# Designing a minibinder for an HMA domain

The target is an HMA (heavy-metal-associated) domain-containing protein from unclassified Elusimicrobiota; the sequence used may be just one domain of it.

Target sequence: MRITLKIKGMRCLGCKAGVENAIKLLDGVVSAEADLGTAGLKTEFDERKTSVEKIKQAVAEAGFKVE

The 84-residue starting binder: SREIEDVIGFLESRLEQIEDDEEMARRIARASARMIEQQLRRERRARRVVRKAKRLLREAIKEPRLTRRALREIIRELRRVLNQ

The target's site joins two segments: a loop entering a helix, from Lys8 to Cys15, and a helix ending in a loop, from Gln57 to Lys65. The binder faces them with its first two helices.

All structures and changes in binding here are predicted by computation, and none has been measured. Each round mutates the baseline, the best design so far, and is judged against it.

## Round 1: Phe10Ile/Glu16Gln

What is the expected affinity change for Phe10Ile/Glu16Gln?

Result: A large decrease. On helix 1, Phe10 rests against target Gly14 and Phe64, while Glu16 only grazes target Arg11. The variant cannot be placed reliably. Losing the flat ring is a plausible cause, though neither mutation is tested alone.

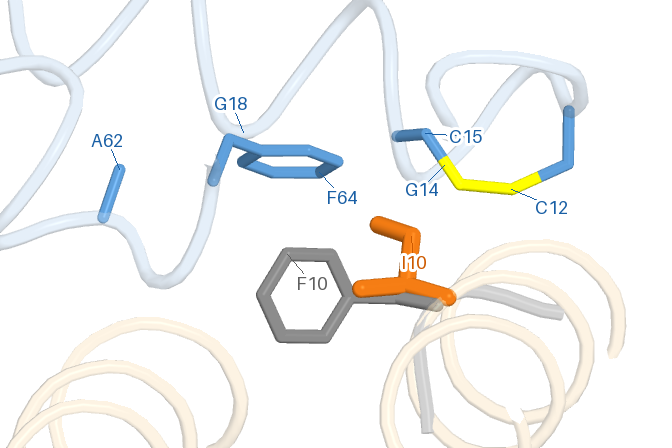
Phe10Ile overlaid on the baseline pose near target Gly14 and Phe64, with the old side chain gray, the new one orange and target residues blue. In every panel, a dashed line is a polar contact in that particular model; the discussion ignores those that don't recur across predictions.

## Round 2: Arg14Gln/Gln38Phe

Does predicted binding get worse or better with Arg14Gln/Gln38Phe?

Result: Much worse. Arg14, on helix 1, hydrogen-bonds to the target backbone at Gly9 and Gly63 and lies against target Phe64. Gln38, on helix 2, hardly reaches target Asn21. No dependable pose emerges; glutamine may be too short to bridge both segments.

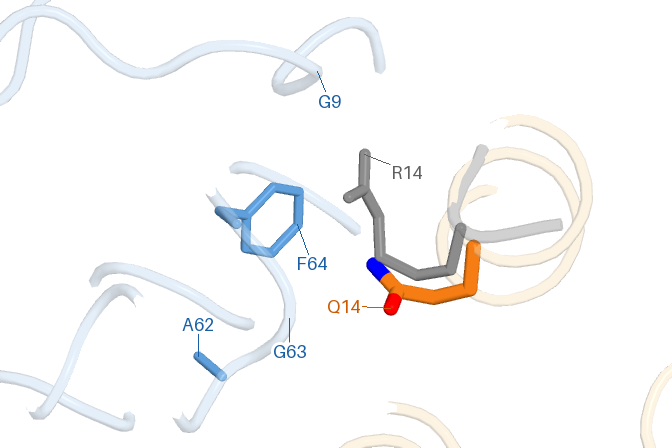
Arg14Gln beside target Gly9, Gly63 and Phe64.

## Round 3: Glu16Trp/Arg27Trp

Does Glu16Trp/Arg27Trp favour binding or disfavour it?

Result: It is predicted to disfavour it strongly. Glu16 skims target Arg11, and Arg27, on helix 2, leans on target Ala60. Two bulky rings may fit poorly where flexible, charged chains were, but the variant's placement is too uncertain to tell.

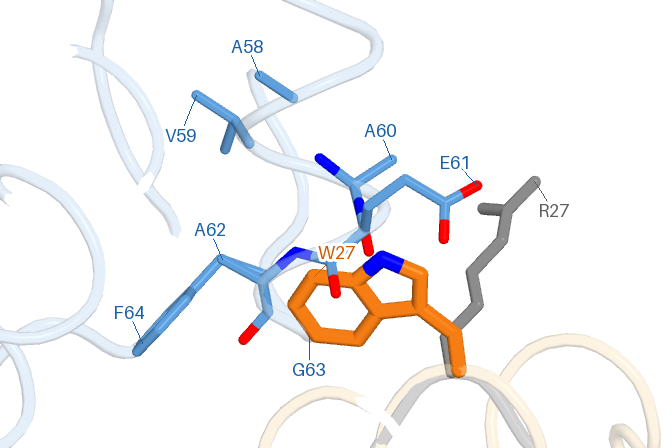
Arg27Trp overlaid on the baseline pose near target Ala60 and Glu61.

## Round 4: Ser13Asp

What affinity change is expected for Ser13Asp?

Result: A decrease. Ser13, on helix 1, hydrogen-bonds to the backbone of target Gly9. The variant has no trustworthy pose. Aspartate is larger, charged and lacks serine's hydrogen-bond donor, which probably suits this loop less well.

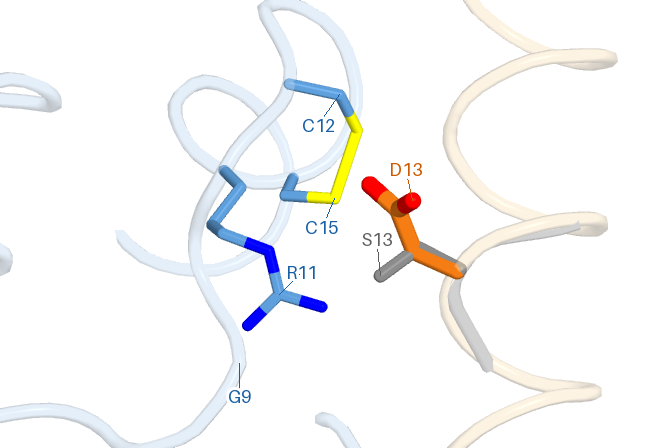
Ser13Asp overlaid on the baseline pose near target Gly9 and Arg11.

## Round 5: Arg14Gly/Ala31Ser

Is binding predicted to get worse or better with Arg14Gly/Ala31Ser?

Result: Worse. Glycine removes the side chain that links target Gly9 and Gly63, while serine adds polarity where Ala31, on helix 2, meets target Ala62. Either could contribute, and the new contacts cannot be modelled with confidence.

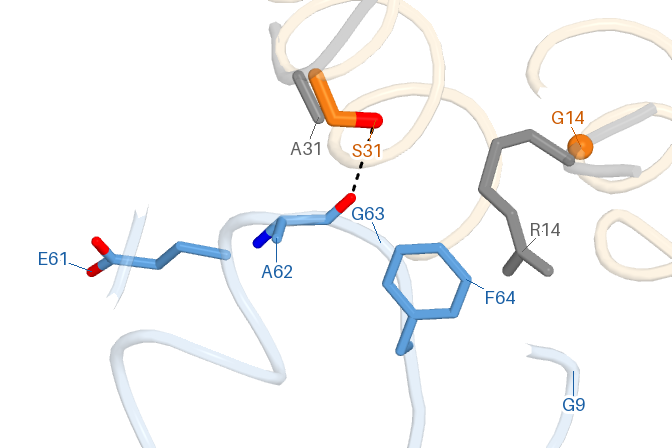
Arg14Gly/Ala31Ser beside target Gly9, Ala62 and Gly63.

## Round 6: Asp6Asn

Does Asp6Asn favour or disfavour modelled binding?

Result: It favours it greatly, and the variant becomes the baseline. On helix 1, both aspartate and asparagine only brush target Leu13 and Gly14, so the contacts do not explain the gain. Perhaps a neutral amide is easier than a charge to shield from water at this edge.

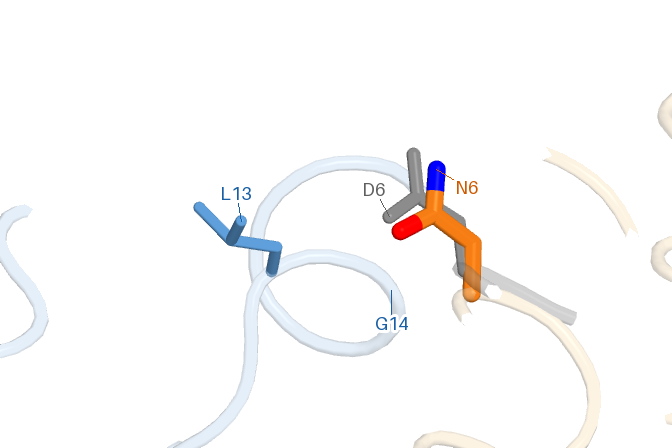
Asp6Asn beside target Leu13 and Gly14.

## Round 7: Gln17Glu/Ile36Val

What is the expected affinity change for Gln17Glu/Ile36Val?

Result: An increase, and both mutations are carried forward. Gln17, on helix 1, scarcely meets target Lys8, whereas Glu17 forms a salt bridge with it. Position 36, on helix 2, has no lasting target contact either way. The charge pair is a plausible explanation, but its effect is not isolated.

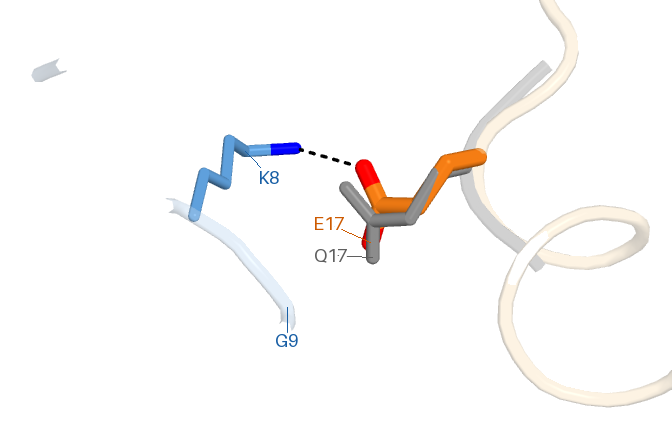
Gln17Glu beside target Lys8 and Gly9.

## Round 8: Met24Tyr/Arg27Lys

Does predicted binding get worse or better with Met24Tyr/Arg27Lys?

Result: Most likely neither, so the baseline stays. On helix 2, Tyr24 keeps methionine's contacts with target Gly63 and Lys65 and adds a hydrogen bond to that glycine's backbone. Lys27 still touches target Ala60 and Glu61 but loses arginine's salt bridge to the latter. Binder Glu23 also no longer sits near the like charge of target Glu61. Gains and losses may cancel.

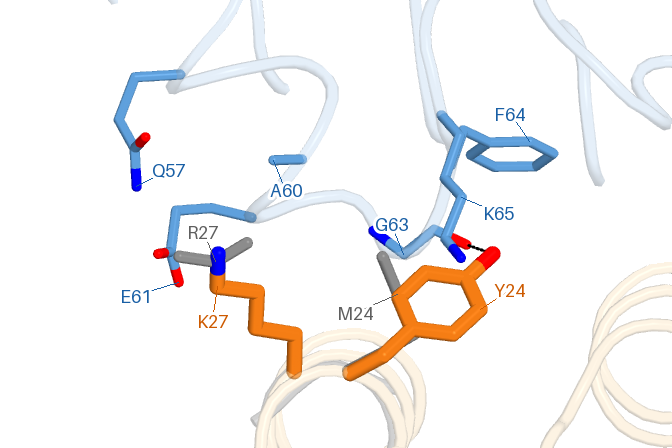
Met24Tyr/Arg27Lys beside target Ala60, Glu61, Gly63 and Lys65.

## Round 9: Asn6Gln/Arg14Val

Does Asn6Gln/Arg14Val favour binding or disfavour it?

Result: It disfavours it heavily in the prediction. Glutamine lengthens a side chain that lightly touches target Leu13 and Gly14, and valine's side chain cannot make arginine's hydrogen bonds to the target backbone. With no reliable pose, their shares in the loss remain unclear.

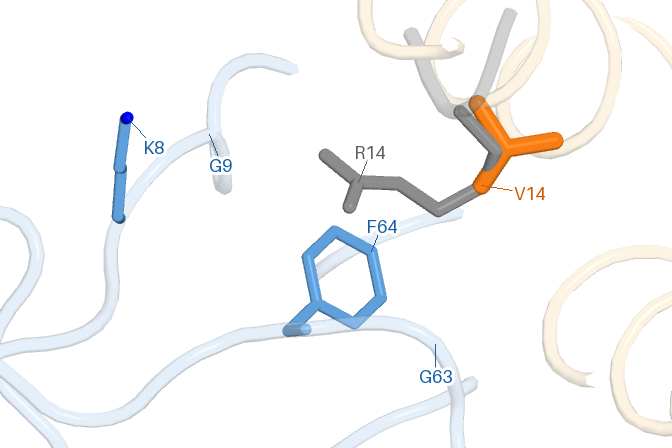
Arg14Val beside target Gly9, Gly63 and Phe64.

## Round 10: Glu17Arg/Arg30His

How is affinity expected to change with Glu17Arg/Arg30His?

Result: It falls sharply. Glu17 pairs with target Lys8, while Arg30, on helix 2, just reaches target Glu61. The variant's position is uncertain, but reversing the charge at 17 plausibly turns attraction into repulsion. His30 may also contribute.

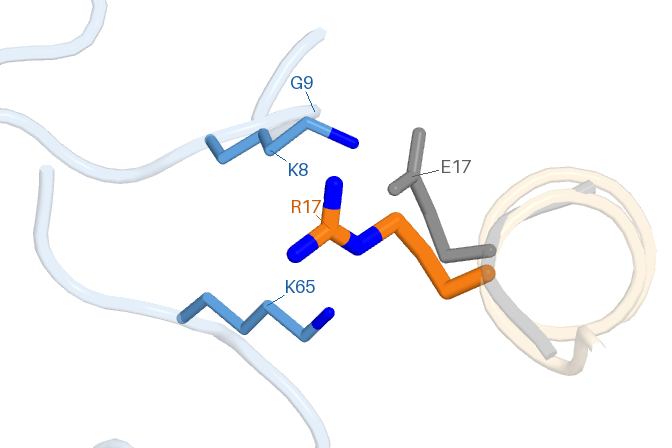
Glu17Arg overlaid on the baseline pose near target Lys8 and Lys65.

## Round 11: Met24Phe/Ile61Val

Is computed binding worse or better with Met24Phe/Ile61Val?

Result: Better, and both mutations join the baseline. Phe24 retains the contacts with target Gly63 and Lys65 and also reaches target Phe64. Binder position 61, on helix 3, makes no steady contact before or after. Target Glu61 loses its packing with binder Arg27, but also its closeness to the like-charged binder Glu23. Broader aromatic packing may help, though Met24Phe is not tested alone.

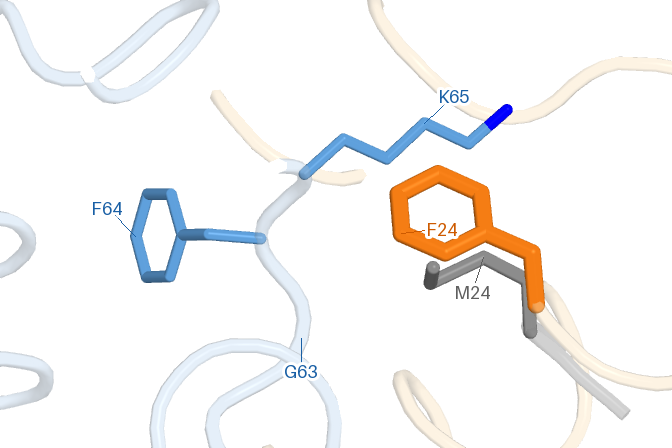
Met24Phe beside target Gly63, Phe64 and Lys65.

## Round 12: Arg34Val/Met35Thr

Does Arg34Val/Met35Thr favour or disfavour predicted binding?

Result: It disfavours it. On helix 2, Arg34 hydrogen-bonds to the backbone of target Glu61, and Met35 covers target Gly14. Neither replacement holds a target contact, probably because these short, branched side chains cannot span the gap.

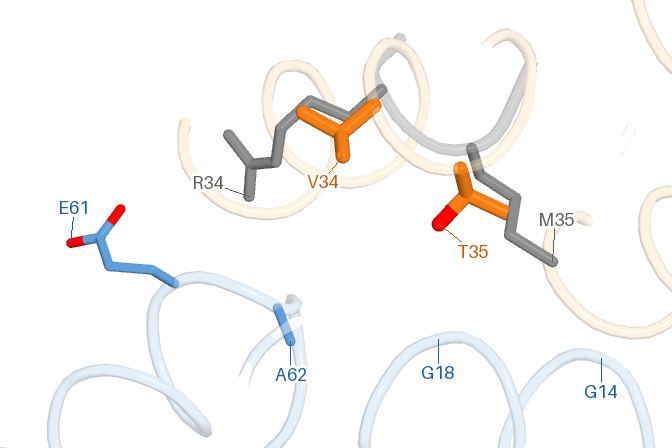
Arg34Val/Met35Thr near target Gly14 and Glu61.

## Round 13: Phe10Tyr/Arg14Tyr

What is the expected affinity change for Phe10Tyr/Arg14Tyr?

Result: A large decrease. Both original residues press on target Phe64, and the variant finds no convincing pose. An added hydroxyl may crowd position 10, while a rigid ring at 14 is unlikely to reproduce arginine's bonds to both target segments.

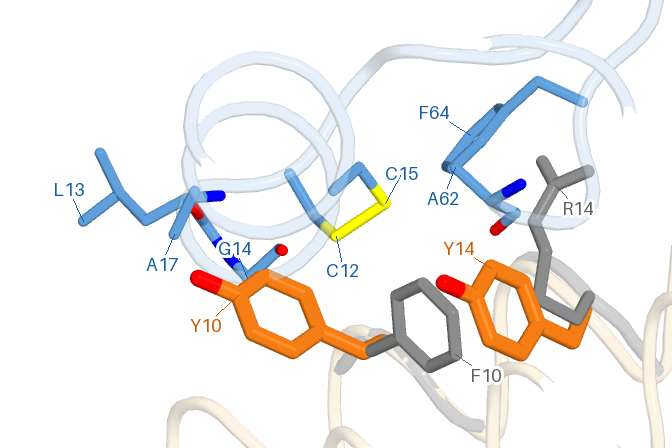
Phe10Tyr/Arg14Tyr overlaid on the baseline pose near target Gly14 and Phe64.

## Round 14: Phe24Tyr/Arg27Lys

Does modelled binding get worse or better with Phe24Tyr/Arg27Lys?

Result: Worse. Tyr24 keeps the ring's packing and adds a hydrogen bond to the backbone of target Gly63. Lys27 preserves the contact with target Ala60 and the salt bridge to target Glu61, against which it now also packs. Binder Glu19 gains a salt bridge to target Lys65, while binder Asn6 loses its packing against target Gly14. These changes, mostly gains, do not readily explain the decline.

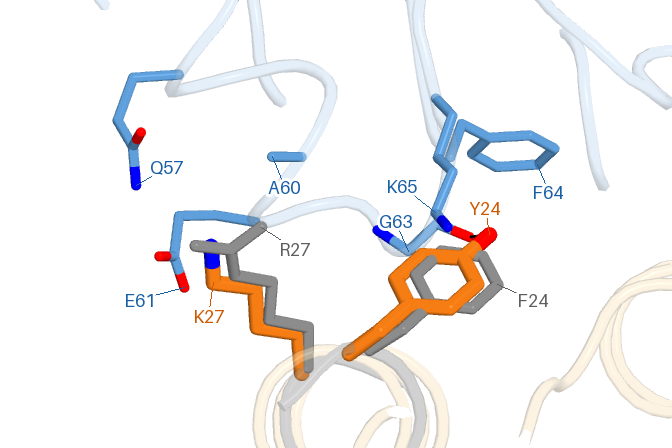
Phe24Tyr/Arg27Lys beside target Glu61, Gly63, Phe64 and Lys65.

## Round 15: Ile28Asp

Does Ile28Asp favour binding or disfavour it?

Result: It is expected to disfavour it strongly. Ile28, on helix 2, sits against target Gly63. The variant has no reliable placement; aspartate probably sacrifices nonpolar packing and puts an unpaired charge against the target backbone.

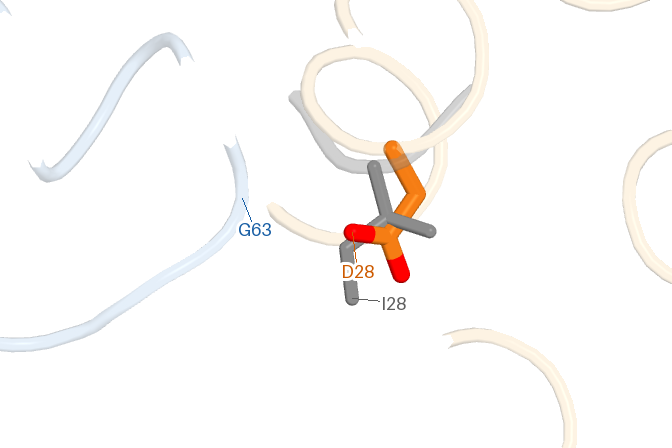
Ile28Asp beside target Gly63.

## Round 16: Arg14Gln

What affinity change is expected for Arg14Gln?

Result: A large decrease. Gln14 hydrogen-bonds to and rests on target Gly63, but loses the bond to target Gly9 and the contact with target Phe64. Binder Phe24 and Ile28 also lose their packing against target Phe64 and Gly63, respectively. This single mutation suggests that arginine both bridges the site and helps seat its neighbours.

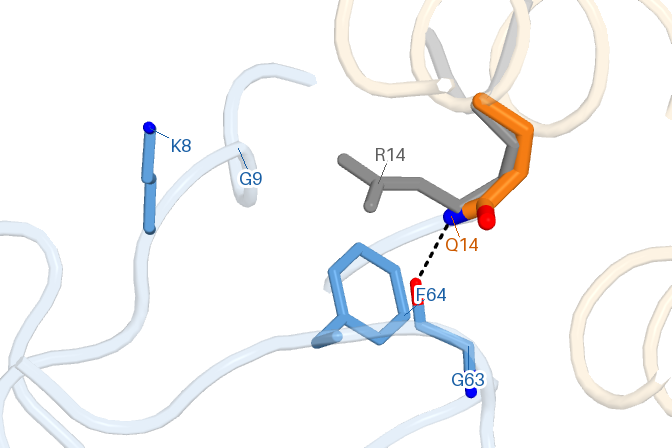
Arg14Gln beside target Gly9, Gly63 and Phe64.

## The best design: Asp6Asn/Gln17Glu/Met24Phe/Ile36Val/Ile61Val

The baseline from round 11 is the best overall. It is predicted to bind far better than the start, with a confidently modelled interface.

Final sequence: SREIENVIGFLESRLEEIEDDEEFARRIARASARMVEQQLRRERRARRVVRKAKRLLREAVKEPRLTRRALREIIRELRRVLNQ

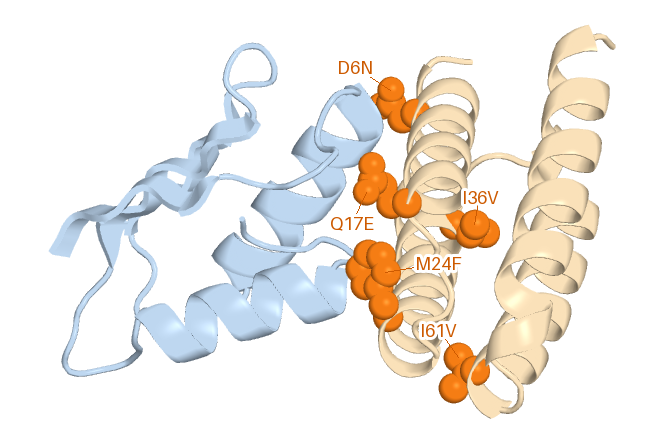
The final complex, with the target pale blue, the binder pale orange and side chains that differ from the start as orange spheres.

## What this target wants

The predictions favour a binder that hydrogen-bonds to exposed target backbone and covers the nearby glycines with nonpolar side chains. On helix 1, they favour long Arg14 bridging target Gly9 and Gly63, small Ser13 bonding to target Gly9, and neutral Asn6 against target Gly14. Paired mutations also point to aromatic Phe10 against target Gly14 and Phe64, and acidic Glu17 opposite target Lys8.

On helix 2, they favour nonpolar Ile28 over target Gly63. Less direct evidence supports the Phe24 ring across target Gly63 to Lys65, small Ala31 at target Ala62, long Arg27 and Arg34 around target Glu61, and Met35 reaching target Gly14.

The predictions argue against aspartate at binder positions 6, 13 and 28, and against replacing Arg14, since every variant lacking it fares worse. More tentatively, avoid a positive charge at 17 and short side chains at 34 and 35. Extra contacts do not guarantee progress: Tyr24 with Lys27 adds a backbone hydrogen bond yet brings no predicted gain.